# Substitutions in a minibinder against a maleylpyruvate isomerase domain protein

The target was a protein containing a mycothiol-dependent maleylpyruvate isomerase metal-binding domain. Its site was mostly helical, with glycines and hydrophobic residues interspersed among arginines and glutamates. All structures and binding outcomes described here were computed, not measured.

Target sequence: MVTDPVLDAFAAEAGRLAEAVASVGVEEWALPTRCSPWTVAGLLGHVVTVIGWIPGMLGGEAPLSADVSARAYYRADKRFSPESNSVRIALGIERAGSGGPALAREFLALQERVVGLCRLESPDRVVRTRHGDAMLLTDFLVTRIVEVGLHGVDLADALGREPWLTPAAAAVLKDLYGTGEVVGMDDVTLLKMLSGRLPASGIDLAGSNPLTLG

Starting 91-residue minibinder: MTEKEKLIKLFEESMEDFYADAEELMKALEAEGDDRAKLIFADVKFLKKELEMLFDILVDSEDDELNFDALDSEREKILAQLEAYRKRFLN

Predicted starting complex, target first:
């Protein structure tokens, strides 16, 4: 996928997140996030975990065809249950134990490795997810833009910083939610409302695809 | 044996097998040496670290706070990923 808009959006957003976390101060790593019980370090540890799934998916045998879209990936089922979340929560905390600066360096290396591997794939590459879904790699990357994009907003809020969400990632996320431009509203505010991080007062959410992020 | 003790034993066996199987694969990837092989080599190291972290979580957690089926499932996924790499690059 040498030239692919979704991969380019992921690379730009993941790169912005890597730059942002490179400047997190020693005491800031322990700040709480809205994603309880994760601190800033724990939330980045979670992002490392879920982005870290991609290389293994590319290393496996490709399914013959895709049958799950990015929207269908977020259907309510046991993969988003509290029981499944407990190990993912603990892994984020465990990764944070190596220290924030080391974790930031690990995320930088990981996102570069993931982008590099994805660039080597065909535009038609199909992958099997850890949930057993057969998805186009580009559709799975949309779900990873949710991870780096929305949790990037959560990290910015926890740090008291301006969000670093890129226009390309915002466009992908708005398309996933089934929402176009909303006149007079910036992308971060809109996506916070769509994702349940802000009240949705004064927005027509008809046609949007609500999703939760753990 | 308790469920936790059975799973600890299973993890210990899995880690021993992982180290041996990963060593063989990593030698082949080093011999190949292209950009893809280098990236997969780095991923095998990432998987090793993840397996060890899951083991630490298992050992350090209280029995009633832990979803043993979810930990076992994650262990199986890591082993399956290594095996997929081995099938692709050793045969």
């Amino acid at each position: 996928m040498v030239t692919d808009p979704v991969l380019d959006a992921f690379a730009a957003e993941a790169g912005r997140l890597a730059e942002a976390v490179a400047s997190v101060g020693v005491e800031e790593w322990a700040l709480p996030t809205r994603c309880s019980p994760w601190t800033v370090a724990g939330l980045l540890g979670h992002v490392v975990t879920v982005i870290g799934w991609i290389p293994g998916m590319l290393g496996g045998e490709a399914p013959l065809s895709a049958d799950v879209s990015a929207r269908a990936y977020y259907r309510a089922d046991k993969r988003f249950s509290p029981e499944s979340n407990s190990v993912r929560i603990a892994l984020g905390i465990e990764r944070a134990g190596s220290g924030g600066p080391a974790l930031a360096r690990e995320f930088l290396a990981l996102q570069e490795r993931v982008v590099g591997l994805c660039r080597l794939e065909s535009p038609d590459r199909v992958v099997r997810t850890r949930h057993g879904d057969a998805m186009l790699l580009t559709d799975f990357l949309v779900t990873r833009i949710v991870e780096v994009g929305l949790h990037g907003v959560d990290l910015a809020d926890a740090l008291g910083r301006e969000p670093w969400l890129t226009p390309a990632a915002a466009a992908v996320l708005k398309d996933l939610y089934g929402t176009g431009e909303v006149v007079g509203m910036d992308d971060v505010t809109l996506l916070k409302m769509l994702s349940g991080r802000l009240p949705a007062s004064g927005i027509d959410l008809a046609g949007s695809n609500p999703l939760t992020l753990g | 044996m308790t469920e936790k003790e059975k799973l600890i034993k299973l993890f210990e066996e899995s880690m021993e097998d992982f180290y041996a199987d990963a060593e063989e694969l990593m030698k082949a990837l080093e011999a190949e040496g292209d950009d893809r092989a280098k990236l997969i080599f780095a991923d095998v190291k990432f998987l090793k670290k993840e397996l060890e972290m899951l083991f630490d979580i298992l050992v350090d957690s209280e029995d009633d706070e832990l979803n043993f089926d979810a930990l076992d499932s994650e262990r199986e996924k890591i082993l399956a990923q290594l095996e997929a790499y081995r099938k692709r690059f050793l045969n």

The binder initially met the target through helices 2 and 3 and their connecting loop. Each design was built from and compared with the template, meaning the best sequence so far. All substitutions were in the binder.

## Design 1: M53L, Q81S

This pair was predicted to be tolerated, with no real gain, and was not retained. L53 kept methionine's packing against target E94 and R95 and added target L91, whereas the shorter S81 only grazed target G56.

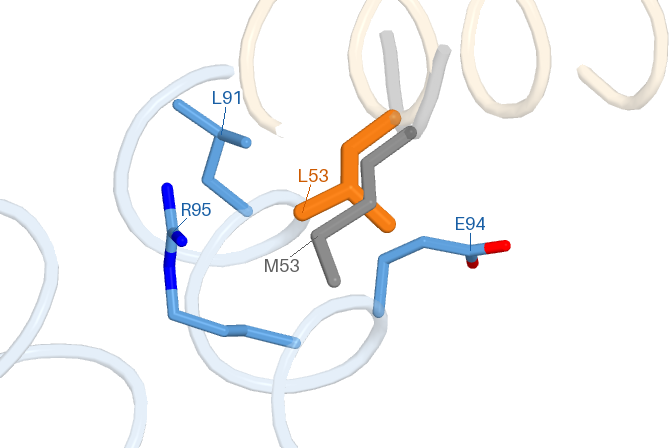
M53L, with the old side chain in gray, the new one in orange and target L91, E94 and R95 in blue. These views use one predicted model apiece and draw its polar contacts as dashes; the discussion ignores those that don't recur across predictions.

## Design 2: L39R, D43E, K49S, E74I

These substitutions were predicted to be severely damaging, and no reliable pose emerged. L39 had packed against target R113, G116 and L117, where an arginine might be repelled. K49 and E74 had formed salt bridges that serine and isoleucine cannot make.

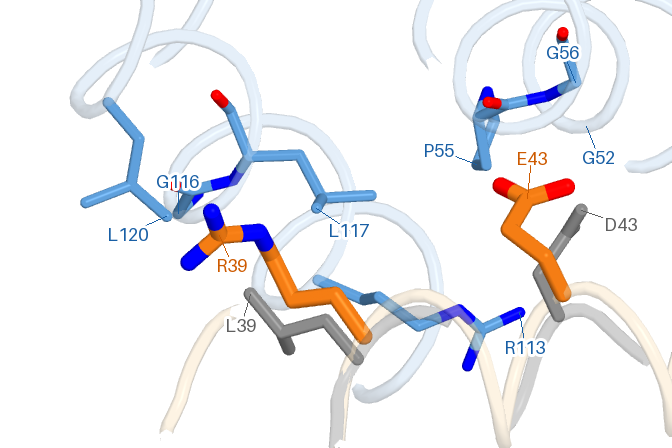
L39R and D43E overlaid on the template's pose, near target P55, R113, G116 and L117.

## Design 3: L39D, I57M, A84L, R88N

The combination was computed to be highly unfavorable. D39 gained a salt bridge to target R113 but gave up leucine's packing on target G116 and L117. M57 lost target A90, L91 and E94, and N88 lacked arginine's hydrogen bond to the target L58 backbone. One new charge pair apparently could not offset these losses.

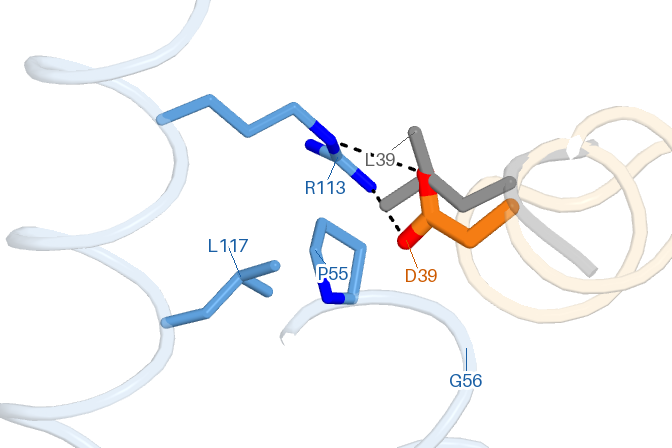
L39D near target P55, R113 and L117, with the template overlaid on the new pose.

## Design 4: K9E, N67D, E74A, Q81S

Together, these changes were predicted to be very harmful. D67 placed a negative charge beside target E83, and A74 lost the salt bridge to target R130; either could have contributed. Neither E9 nor S81 made steady contact with the target.

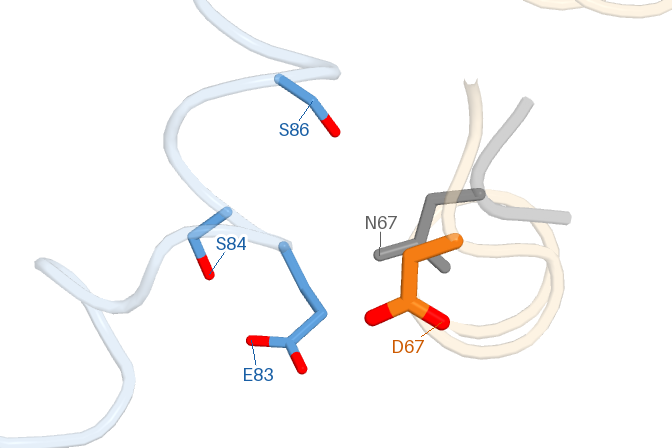
N67D beside target E83, S84 and S86.

## Design 5: D43Q, N67K

The pair was computed to be strongly unfavorable. D43 and N67 had packed against target P55 and E83, respectively, but their replacements only brushed the surface. Despite its complementary charge, K67 formed no salt bridge with target E83.

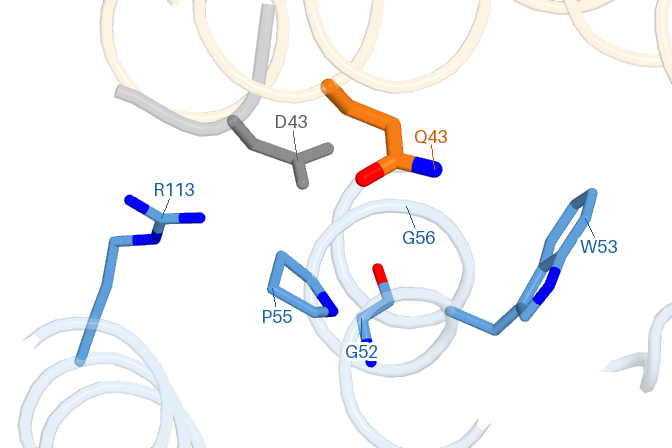
D43Q near target G52, P55 and G56.

## Design 6: A42Q, F46W, E74P, R88E

This set was predicted to be highly damaging, leaving the binder's placement uncertain. F46 had fitted against target V48, G52 and R95, where tryptophan may be too bulky. Proline at binder position 74 removed the acidic partner of target R130 and could also distort helix 3.

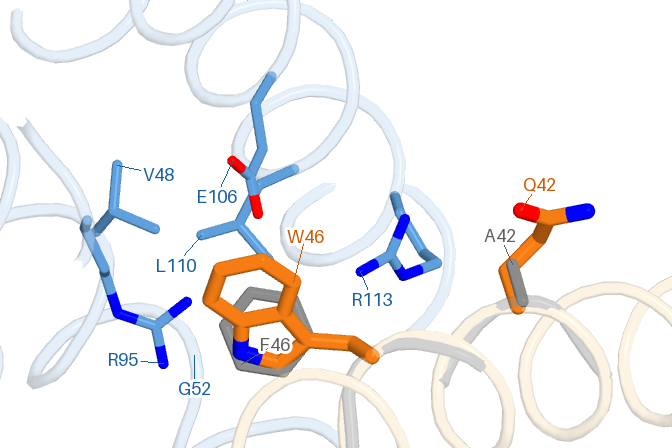
F46W and A42Q overlaid on the template's pose, near target V48, G52, R95 and R113.

## Design 7: I40V, D56R, I78V, Y85H

These substitutions were predicted to be advantageous, and all four entered the template. D56R replaced a like-charge approach to target E94 with a salt bridge, a plausible but unisolated source of the gain. V40 and V78 made little or no contact, and H85 lost tyrosine's hydrogen bonds to the target P55 and G56 backbone. Elsewhere, binder Q81 gained a hydrogen bond to the target W53 backbone, while binder K49 lost its salt bridge to target E106.

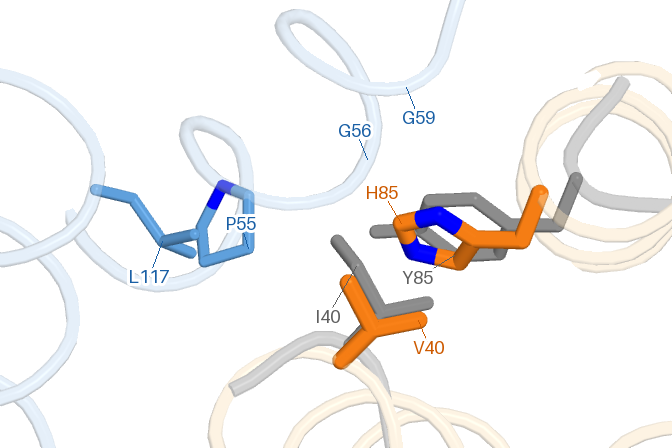
Y85H and I40V with target P55, G56, G59 and L117.

## Design 8: L71N, V78R

The two changes were predicted to be very harmful together, and the model gave no dependable pose. L71 had rested against target V87, a hydrophobic contact that polar asparagine probably suits poorly. R78 may also have been repelled by target R130.

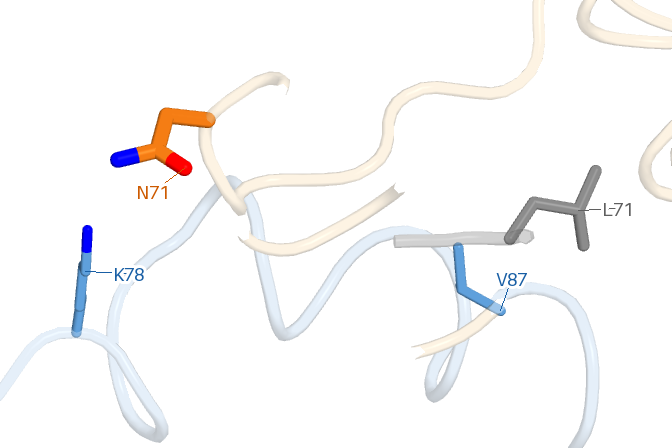
L71N overlaid on the template's pose, with target K78 and V87.

## Design 9: K49S, E74A

This pair was computed to be highly unfavorable. A74 lost the salt bridge to target R130, and binder Q81 lost its hydrogen bond to the same arginine. Because position 49 had no steady target contact before or after, E74A was the likelier cause.

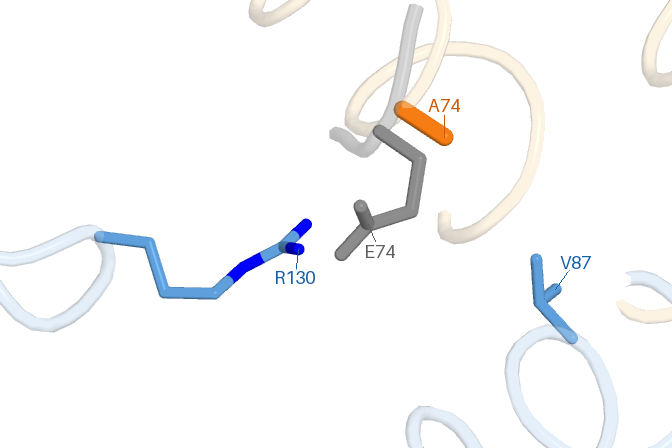
E74A with target V87 and R130.

## Design 10: A42Y, R56E, L71F, A84L

The set was predicted to be severely damaging. E56 lost the salt bridge to target E94, F71 still packed against target V87, and L84 made no steady contact. Y42 hydrogen-bonded to target R113, but the binder shifted and its L39 left that arginine, suggesting that added bulk displaced the helices.

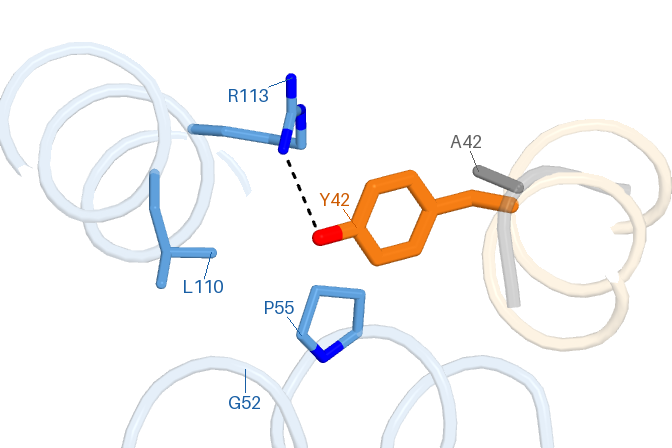
A42Y near target P55 and R113, with the template overlaid on the new pose.

## Design 11: E50Q, V78S

In combination, these were computed to be strongly unfavorable, with no trustworthy pose. E50 had bridged target R95 and R130, so neutralizing it probably weakened predicted binding, although a contribution from S78 could not be excluded.

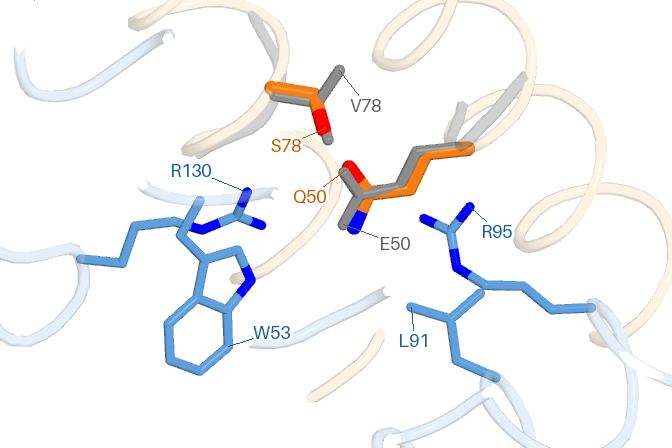
E50Q and V78S overlaid on the template's pose, near target L91, R95 and R130.

## Design 12: E74D, H85N

This design was predicted to be very harmful to binding. D74 kept the salt bridge to target R130, and N85, like histidine, only skimmed the target, so local contacts did not explain the result. Farther away, binder R36, A42 and F46 lost packing against target L120, R113 and V48, respectively.

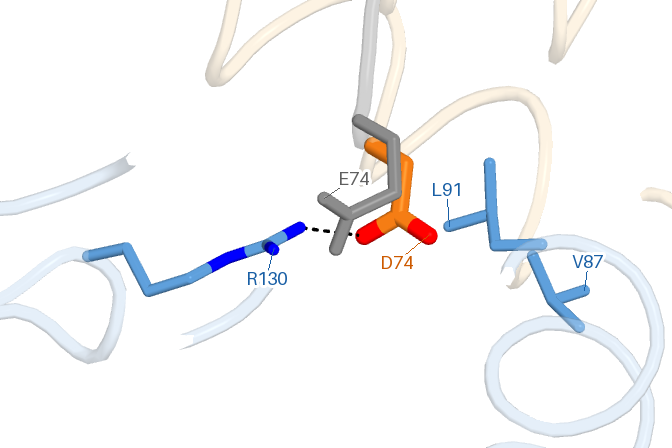
E74D with target V87, L91 and R130.

## Design 13: F46I, L66F, E74K, R88A

These changes were predicted to be highly damaging, and the binder could not be placed reliably. Isoleucine probably could not span target V48, G52, R95 and L110 as F46 had, while E74K put a positive charge where glutamate had paired with target R130.

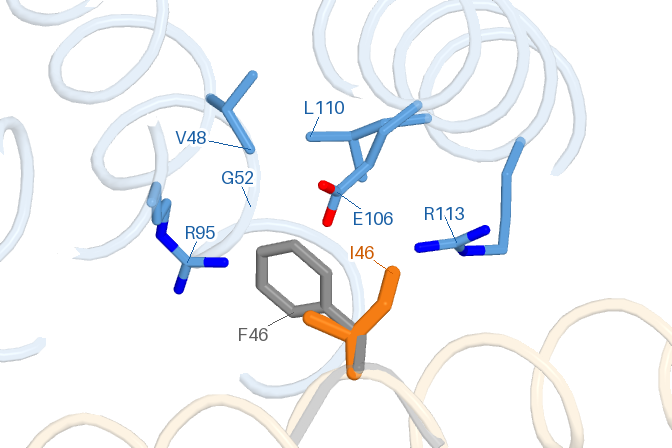
F46I overlaid on the template's pose, among target V48, G52, R95 and L110.

## Design 14: K77Q, V78E, A84H, R88M

The combination was computed to be very unfavorable and yielded no credible pose. K77 had packed against target R130, and R88 had hydrogen-bonded to the target L58 backbone. Both contacts may have suffered, and H84 may have crowded the target's glycines.

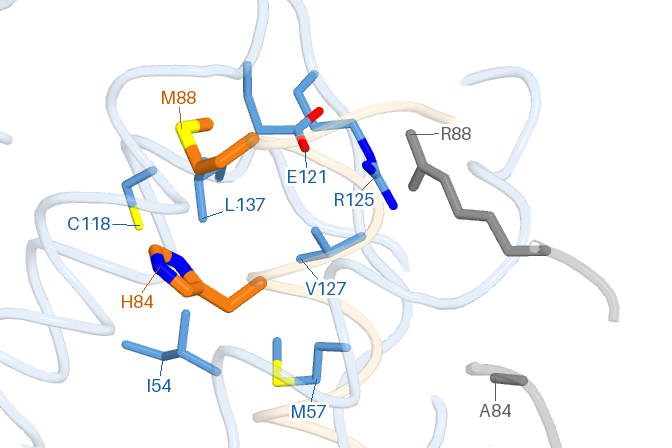
R88M and A84H overlaid on the template's pose, with target M57, E121 and R125.

## Design 15: H85Y, R88S

This pair was predicted to be strongly harmful. The restored Y85 hydrogen-bonded to the target G56 backbone, but S88 lost contact with the target, and binder R36 parted from target L120 and E121. Arginine's reach at position 88 may have anchored this end of the interface.

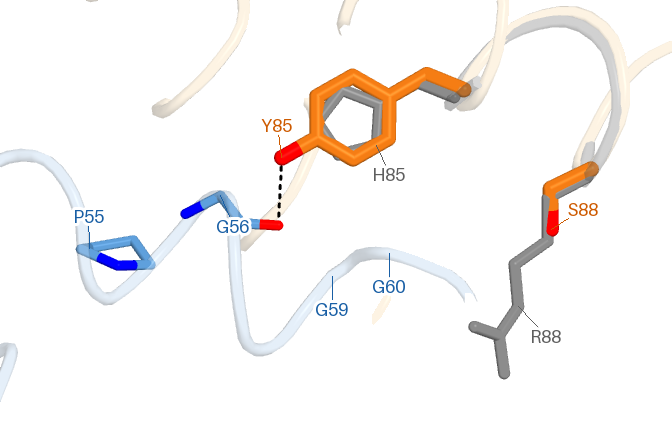
H85Y and R88S near target P55, G56 and G59, with the template overlaid on the new pose.

## Design 16: A42G, A84G

The two glycines were computed to be favorable together and were carried forward. G42 and G84 only lightly touched target R113 and G59, respectively. Binder D43 gained a hydrogen bond to the target G56 backbone and binder R56 added packing against target E94, although binder E50 lost its salt bridge to target R95. Glycine usually destabilizes helices, but removing the methyl groups may have let these helices settle closer to the target.

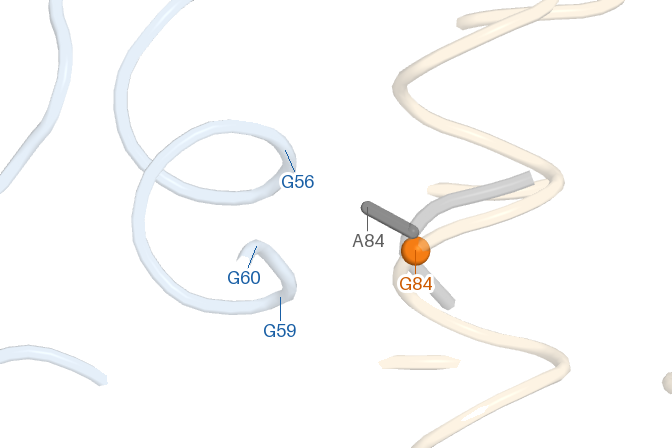
A84G opposite target G56, G59 and G60.

## Design 17: L39I, M53V, I57M, K77L

These substitutions were predicted to be severely damaging. I39 kept target L117 but lost target R113 and G116, and V53 exchanged target R95 for L91. M57 preserved isoleucine's contacts, whereas L77 lost a hydrogen bond to the target R130 backbone. Side-chain shape appeared to matter as well as hydrophobicity.

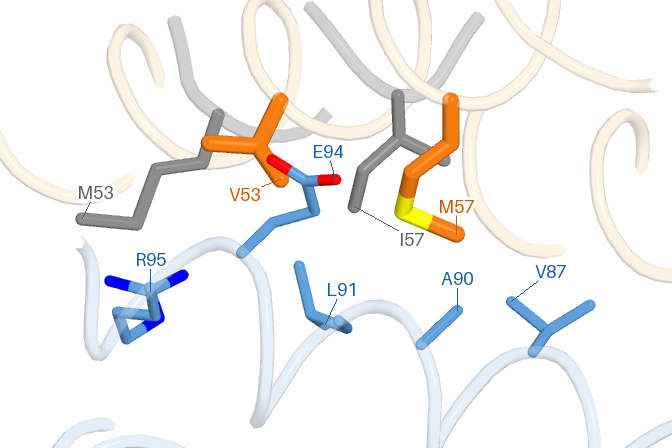
I57M and M53V with target A90, L91, E94 and R95.

## The final design: I40V, A42G, D56R, I78V, A84G, Y85H

Design 16 was the best overall. It was computed to be far more favorable than the starting binder, with a confidently predicted interface.

Final sequence: MTEKEKLIKLFEESMEDFYADAEELMKALEAEGDDRAKLVFGDVKFLKKELEMLFRILVDSEDDELNFDALDSEREKVLAQLEGHRKRFLN

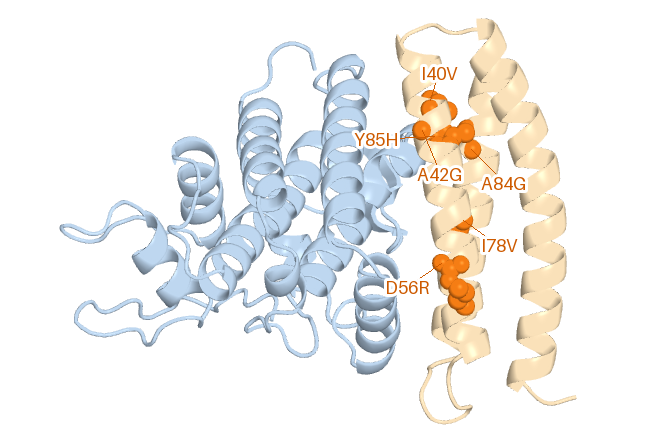
The final complex, with the target in pale blue, the binder in pale orange and side chains that differ from the start as orange spheres.

## What the predictions favor

On binder helix 2, the predictions favored a closely fitted hydrophobic face: leucine at 39 against target R113, G116 and L117, phenylalanine at 46 over target V48 and G52, and M53, L54 and I57 along the target helix spanning A90 to R95. Beyond that helix, they favored neutral N67 beside target E83 and hydrophobic L71 against target V87.

Complementary charges surrounded this face, with glutamates at binder positions 50 and 74 for target R130 and arginine at 56 for target E94. The binder's long, polar K77 and Q81 also hydrogen-bonded to target R130, and its R88 reached target G59. Glycines were favored as a pair at binder positions 42 and 84.

The predictions argued against bulk at those two positions, charge at 39, reshaping F46, removing the charge of E50 or E74, and replacing R88. Because every design combined substitutions, each of these positional preferences remains an inference.